# Designing a minibinder against a DUF4649 family protein

The target is a DUF4649 family protein: MLNIYYQVAEDAKPMEKEYGSVNEFLQGQYLEVPPLQDHFKVIKATIDGEEVTLKDQTIGGLFNLLNK

The starting minibinder: PDPLFLAAQSVKSKADYERVKDEIRRLLKERAGSPLGRFLLDLFDAVERGDVDIDAWIDRLAEIKKEHGIGDDEFDRPRRIQRQLILIYRILQQ

Folding the sequences together gives this model.
Amino acid sequence: MLNIYYQVAEDAKPMEKEYGSVNEFLQGQYLEVPPLQDHFKVIKATIDGEEVTLKDQTIGGLFNLLNK
Amino acid sequence: PDPLFLAAQSVKSKADYERVKDEIRRLLKERAGSPLGRFLLDLFDAVERGDVDIDAWIDRLAEIKKEHGIGDDEFDRPRRIQRQLILIYRILQQ
């Protein structure tokens, strides 16, 4: 279970999106119009409750980390 | 829709790559007047050679963004195209 807490912009309210798996997130981000834009800021992300350590705190950075 | 993105996304096999590679190259050449376009064309050349250091190319795109003051919204499209070109590389390495 991947949970992503994100903001569409610096001052925006925090949002949450849940995926049943990492692969579901990755597949969605390959779409021409992905569910989450790569520049959205990531507040935190968890996999089965375990927080993921990100260097690039954006959806694009999360994608690059997980798509290894 | 972006024809470069659609052409790159259509590649699911080596046969697909052979079918569309010339179109992808043509579309990239049309954009090579910009730092981002030149970068993506250089990446595609590396894909064709079979010589892609994925992490290095990801880091280099981030450096180009910083060097040219490219805004976050403008950066999304090049990042997604890079993603598709890297996926093509992985398909060709299978």

The structures and binding effects described here all come from computation, and none has been measured.

## 1. Ile58Thr

What is the expected affinity change for the Ile58Thr mutant? A large decrease. In the starting design, Ile58 on the binder's fourth helix rests against the target's Asn64. Threonine is smaller and more polar, so it may not supply the nonpolar surface this contact needs. The mutant has no reliably modelled binding arrangement against which to check that idea. The starting design remains the running best.

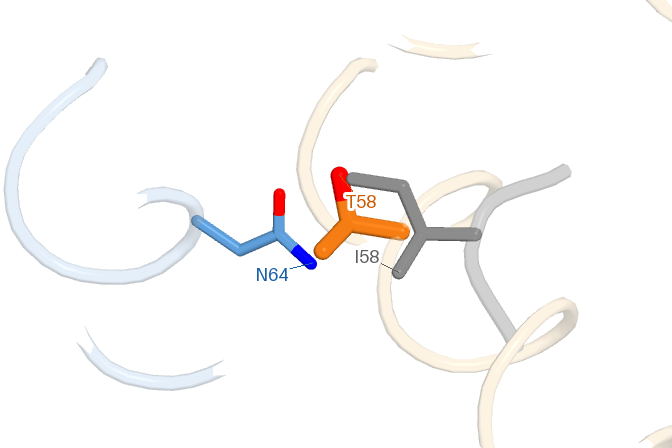
Ile58Thr beside target Asn64, with the old side chain in gray, the new one in orange and the target residue in blue. Each close-up shows one of several predicted models, with close polar atoms joined by dashes; the text goes by what most predictions agree on, which may be fewer bonds.

## 2. Asp73Glu

Is the Asp73Glu mutant a stronger binder? Yes, it is predicted to be much stronger. Asp73, on the binder's fifth helix, only grazes the target's Gln37 and His39, whereas glutamate settles against that histidine. Both side chains are negative, so the gain probably comes from the reach of one extra methylene group. Asp73Glu is carried forward in the new running best.

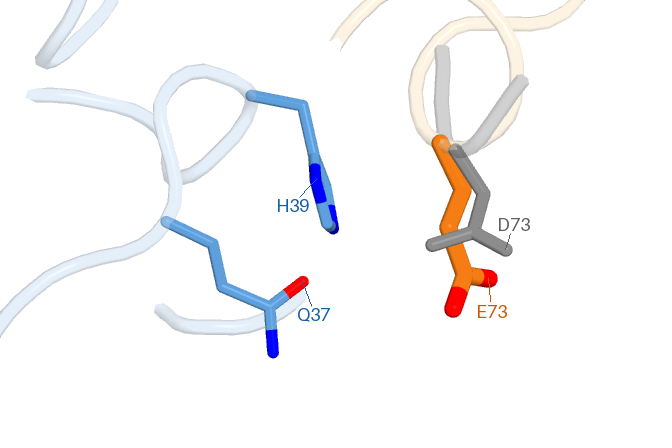
Asp73Glu with target Gln37 and His39.

## 3. Arg83Phe

Would Arg83Phe be a step backward for this binder? Yes, predicted binding worsens sharply. Arg83, on the binder's fifth helix, lies against the target's Tyr30 and Phe63, hydrogen-bonds to the backbone of target Gln29 and forms a salt bridge with target Asp38. Phenylalanine might seem suited to aromatic neighbours, but it can make neither polar interaction, and its rigid ring may fit poorly where a flexible chain lay. The mutant cannot be placed on the target with confidence, so its contacts are unknown.

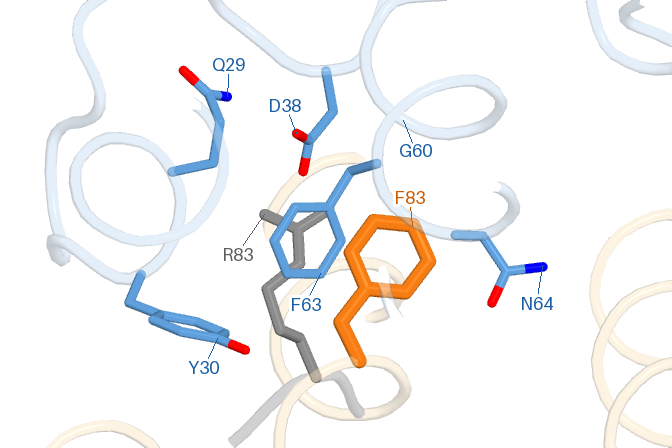
Arg83Phe among target Gln29, Tyr30, Asp38 and Phe63.

## 4. Arg79Tyr

Does Arg79Tyr improve recognition of the target? No, modelled recognition is far worse. From the binder's fifth helix, Arg79 leans on the target's Asp38 and Gly60, pairs its charge with target Asp56 and hydrogen-bonds to target Thr58. Tyrosine keeps the packing but trades those polar links for hydrogen bonds to the target's Asn64 and Gly60 backbone. New hydrogen bonds do not guarantee a gain, and a bulky ring may simply sit awkwardly here.

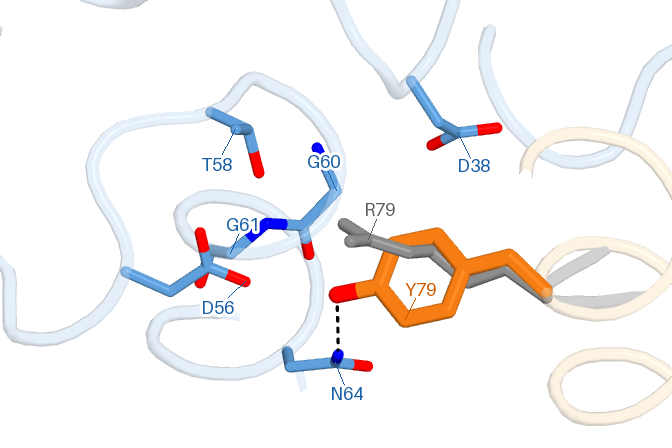
Arg79Tyr with target Asp38, Asp56, Thr58, Gly60 and Asn64.

## 5. Pro1Ser

Does the Pro1Ser mutant gain or lose affinity for the target? It gains affinity in the prediction. Proline, at the tip of the binder's opening loop, makes only glancing contact with the target's Glu32, while serine forms a hydrogen bond to it. A flexible residue with a hydroxyl group is a natural partner for a carboxylate, which plausibly explains the improvement. The running best now carries Pro1Ser+Asp73Glu.

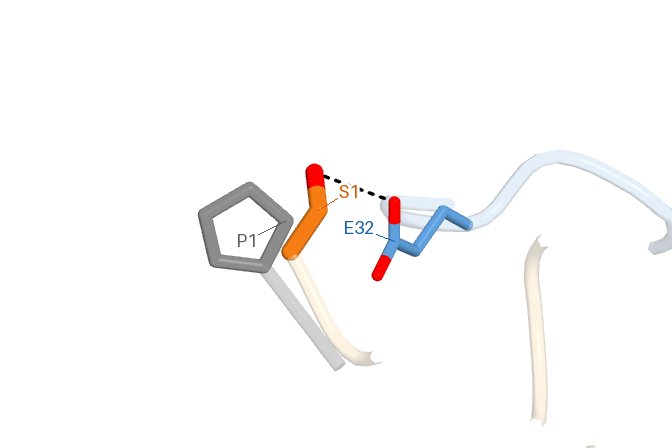
Pro1Ser next to target Glu32.

## 6. Arg80Val

What happens to binding when the binder carries Arg80Val? It is expected to deteriorate severely. Arg80, on the binder's fifth helix, sits against the target's Pro34 and hydrogen-bonds to the backbone of target Glu32. Valine touches both residues, but its side chain cannot donate a hydrogen bond.

Other contacts suffer too: binder Gln9 loses its bond to the backbone of target Tyr30, and binder Arg79 loses its links to target Asp56 and Thr58. This suggests that arginine at position 80 helps seat the wider interface.

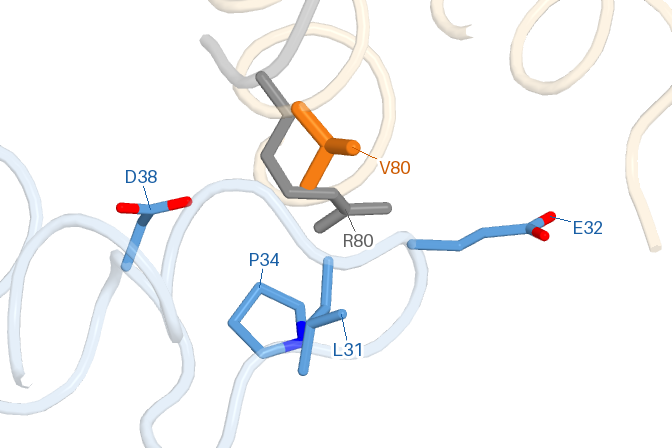
Arg80Val alongside target Leu31, Glu32, Pro34 and Asp38.

## 7. Arg79Asn

How is affinity expected to change with Arg79Asn? It falls steeply. The short asparagine hydrogen-bonds to the target's Asp38 but gives up arginine's packing and its links to target Asp56 and Thr58. Nearby, binder Glu73 comes away from target His39, and binder Asp76 no longer rests on target Asp38. A new salt bridge between binder Arg77 and target Glu32 does not rescue the mutant. The disturbed neighbours may matter more than the loss of arginine's own contacts.

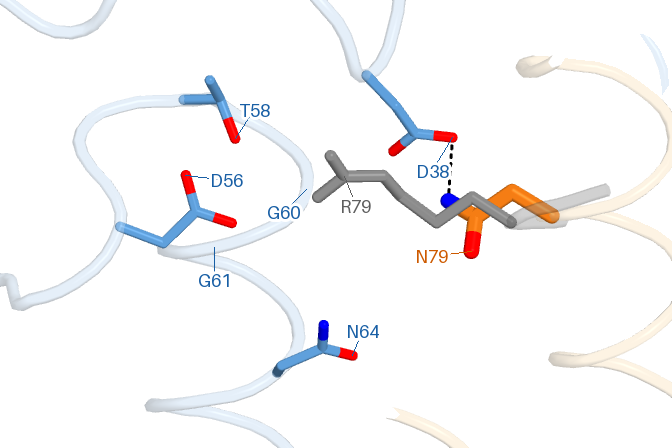
Arg79Asn with target Asp38, Asp56, Thr58 and Gly60.

## 8. Arg83Val

Is the Arg83Val mutant a stronger binder? No, it is predicted to be weaker. Valine keeps the nonpolar contact with the target's Tyr30 and Phe63 but loses the bonds to the target's Gln29 backbone and Asp38. Binder Arg80 takes over both, giving up its own bond to the backbone of target Glu32, while binder Arg77 forms a salt bridge with that glutamate. This reshuffling may be why valine costs less than phenylalanine does.

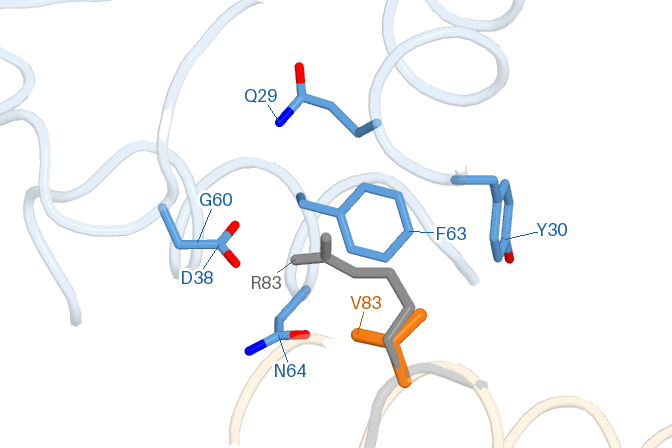
Arg83Val among target Gln29, Tyr30, Asp38 and Phe63.

## 9. Asp2Asn

Would Asp2Asn set the binder back? No, the prediction is more like standing still. Asp2, in the binder's opening loop, uses its backbone to hydrogen-bond to the target's Glu32, whereas asparagine only brushes that residue. Binder Asp72 also loses contact with target His39, but binder Asp76 is no longer close to the like charge of target Asp38. These changes may be minor or may cancel out. The substitution is not kept.

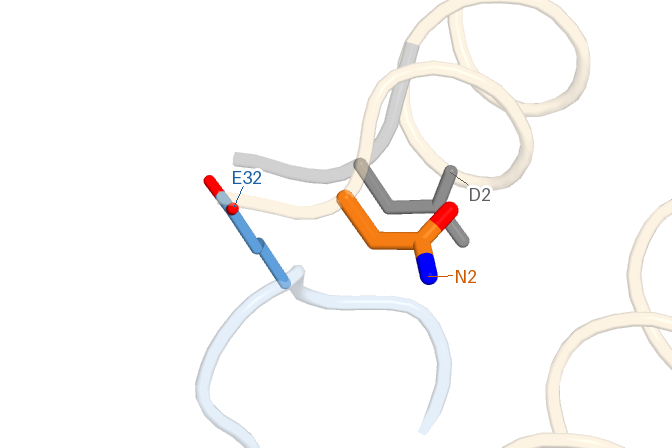
Asp2Asn next to target Glu32.

## 10. Asp76Leu

Does Asp76Leu confer better recognition of the target? No, computed recognition worsens greatly. Asp76, on the binder's fifth helix, looks like a liability because it presses against the target's similarly negative Asp38. However, it also nestles against target His39 and hydrogen-bonds to both its backbone and its side chain. Leucine removes the repulsion along with the ability to make those bonds, which is probably the greater loss. No dependable model of the bound mutant emerges.

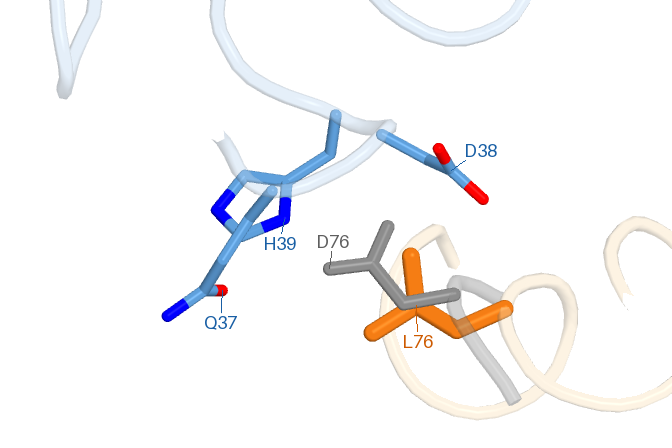
Asp76Leu with target Gln37, Asp38 and His39.

## 11. Asp76Thr

Does the Asp76Thr mutant gain or lose affinity? It loses a great deal of predicted affinity. Threonine is polar, yet it scarcely reaches the target's Gln37 and His39 and reproduces none of aspartate's hydrogen bonds. Contacts also disappear between binder Phe5 and target Leu31, binder Glu73 and target His39, and binder Arg79 and target Thr58. Together with the leucine result, this points to a need for aspartate's particular hydrogen-bonding geometry.

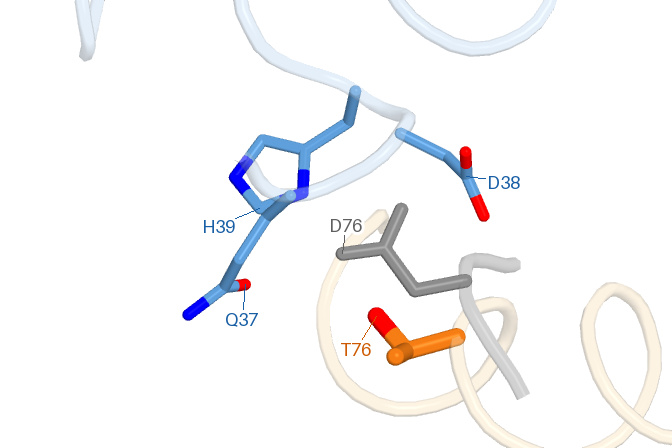
Asp76Thr with target Gln37, Asp38 and His39.

## 12. Asp59Glu

What does Asp59Glu do to binding of the target? Modelled binding stays about level. At this position on the binder's fourth helix, either acid forms a salt bridge with the target's Lys55. Lysine is long and flexible, so it can presumably meet its partner at either length. The running best keeps its aspartate.

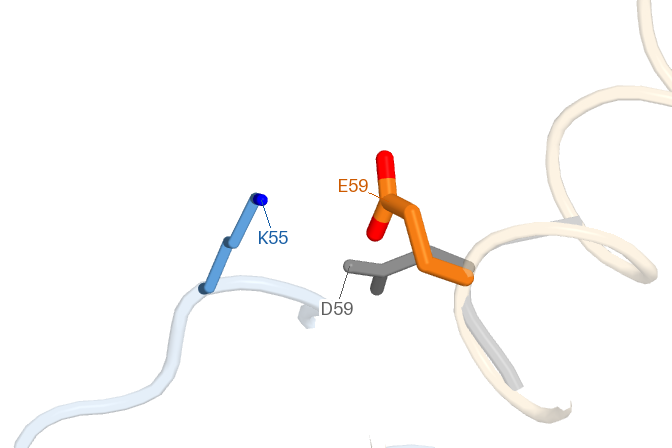
Asp59Glu beside target Lys55.

## 13. Gln84Asn

What affinity change is expected from Gln84Asn? A decrease. Gln84, on the binder's fifth helix, hydrogen-bonds to the backbone of the target's Tyr30. Asparagine offers the same amide on a chain one carbon shorter, and it hardly makes contact. A backbone partner has little freedom to move closer, so the shorter reach is the likely cause.

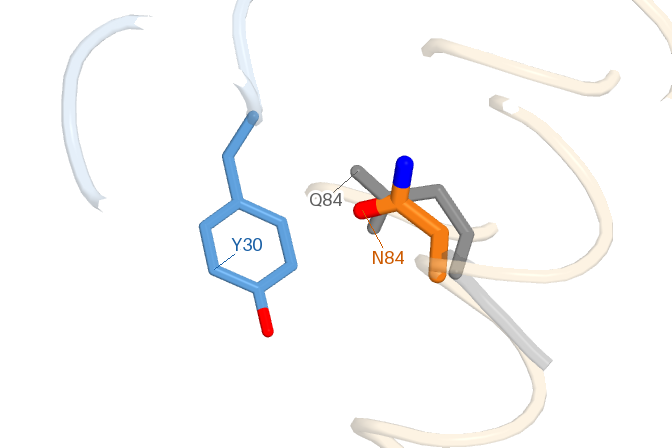
Gln84Asn beside target Tyr30.

## 14. Leu87Arg

Does Leu87Arg make a stronger binder? Yes, the mutant is predicted to bind more strongly. Leucine and arginine both lie against the target's Tyr30 from the binder's fifth helix, so the contacts alone do not explain the gain. Arginine's long chain can preserve packing, and its charged tip might favor the aromatic ring or the surrounding water. Leu87Arg joins Pro1Ser+Asp73Glu in the running best.

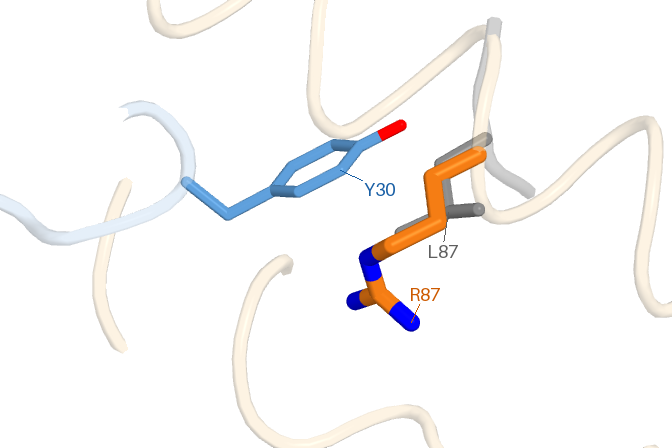
Leu87Arg beside target Tyr30.

## 15. Ala56Lys

Would Ala56Lys be a step backward? No, computed binding is essentially unchanged. Neither alanine nor lysine makes lasting contact with the target from this spot on the binder's fourth helix. The added length and positive charge apparently find nothing to act on, and the substitution is left behind.

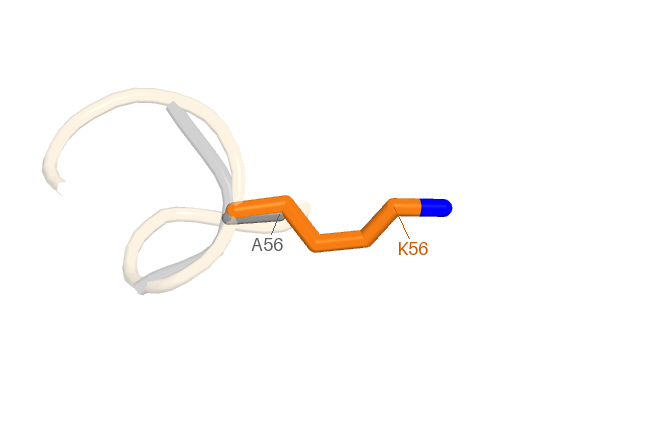
Ala56Lys, with no target residue near enough to be drawn.

## 16. Arg79Gln

Does Arg79Gln improve recognition of the target? No, predicted recognition is about the same. Glutamine only skims the target's Asp38 and Gly60 and lacks arginine's links to target Asp56 and Thr58. A salt bridge between binder Asp55 and target Lys68 disappears as well.

The contacts do not explain why this costs so little, but the result implies that arginine's polar links are dispensable. Tyrosine and asparagine may do their harm through what they impose on the site. The running best retains Arg79.

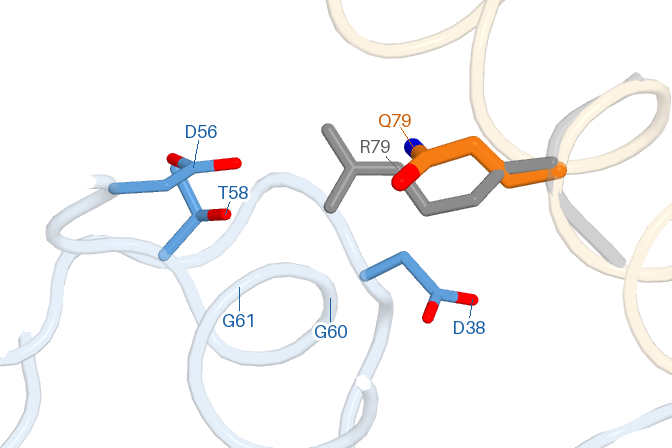
Arg79Gln with target Asp38, Asp56, Thr58 and Gly60.

## 17. Glu73His

Does the binder gain or lose affinity with Glu73His? It loses affinity in the model. Glutamate rests against the target's His39, while histidine finds no steady contact with the target. Binder Arg79 gains a hydrogen bond to the backbone of target Asp38, which is not enough to compensate. As with the original aspartate, weaker predicted binding seems to follow from a failure to engage target His39. Glu73 stays in the running best.

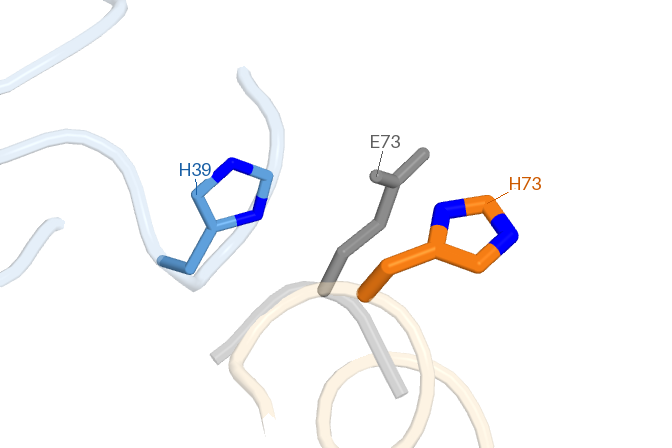
Glu73His beside target His39.

## The best design and what this target wants

The best design of the series carries Pro1Ser+Asp73Glu+Leu87Arg. Its interface is modelled with confidence, and it is predicted to bind far better than the starting design.

Its sequence is: SDPLFLAAQSVKSKADYERVKDEIRRLLKERAGSPLGRFLLDLFDAVERGDVDIDAWIDRLAEIKKEHGIGDEEFDRPRRIQRQLIRIYRILQQ

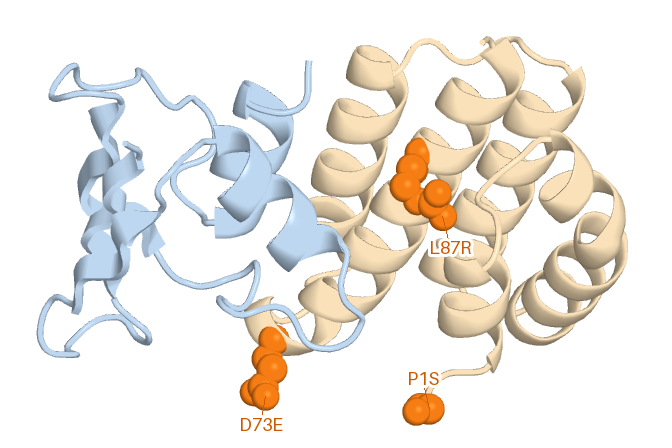
The whole final complex, with the target in pale blue, the binder in pale orange and the side chains of Pro1Ser+Asp73Glu+Leu87Arg as orange spheres.

The predictions favor a binder whose fifth helix carries most of the interface, using polar side chains of the right length. Facing the target's His39, they favor aspartate at binder position 76 for its hydrogen bonds, despite a like charge nearby, and glutamate at 73 for its reach. Along the target's stretch from Gln29 to Asp38, they favor arginines at binder positions 80 and 83, which combine packing with bonds to the target's backbone. Beside target Tyr30, they favor glutamine at binder position 84 and arginine at 87.

Away from that helix, the predictions favor a hydrogen-bonding serine at binder position 1, facing target Glu32, and a nonpolar isoleucine at 58, facing target Asn64. Binder position 79 accepts the longer, flexible arginine or glutamine, but does poorly with tyrosine or asparagine. Binder positions 2, 56 and 59 each tolerate the one alternative tried.

The changes to avoid, by these predictions, are hydrophobic replacements at binder positions 76, 80 and 83, threonine at 58 or 76, histidine at 73, and shorter side chains at 73 or 84.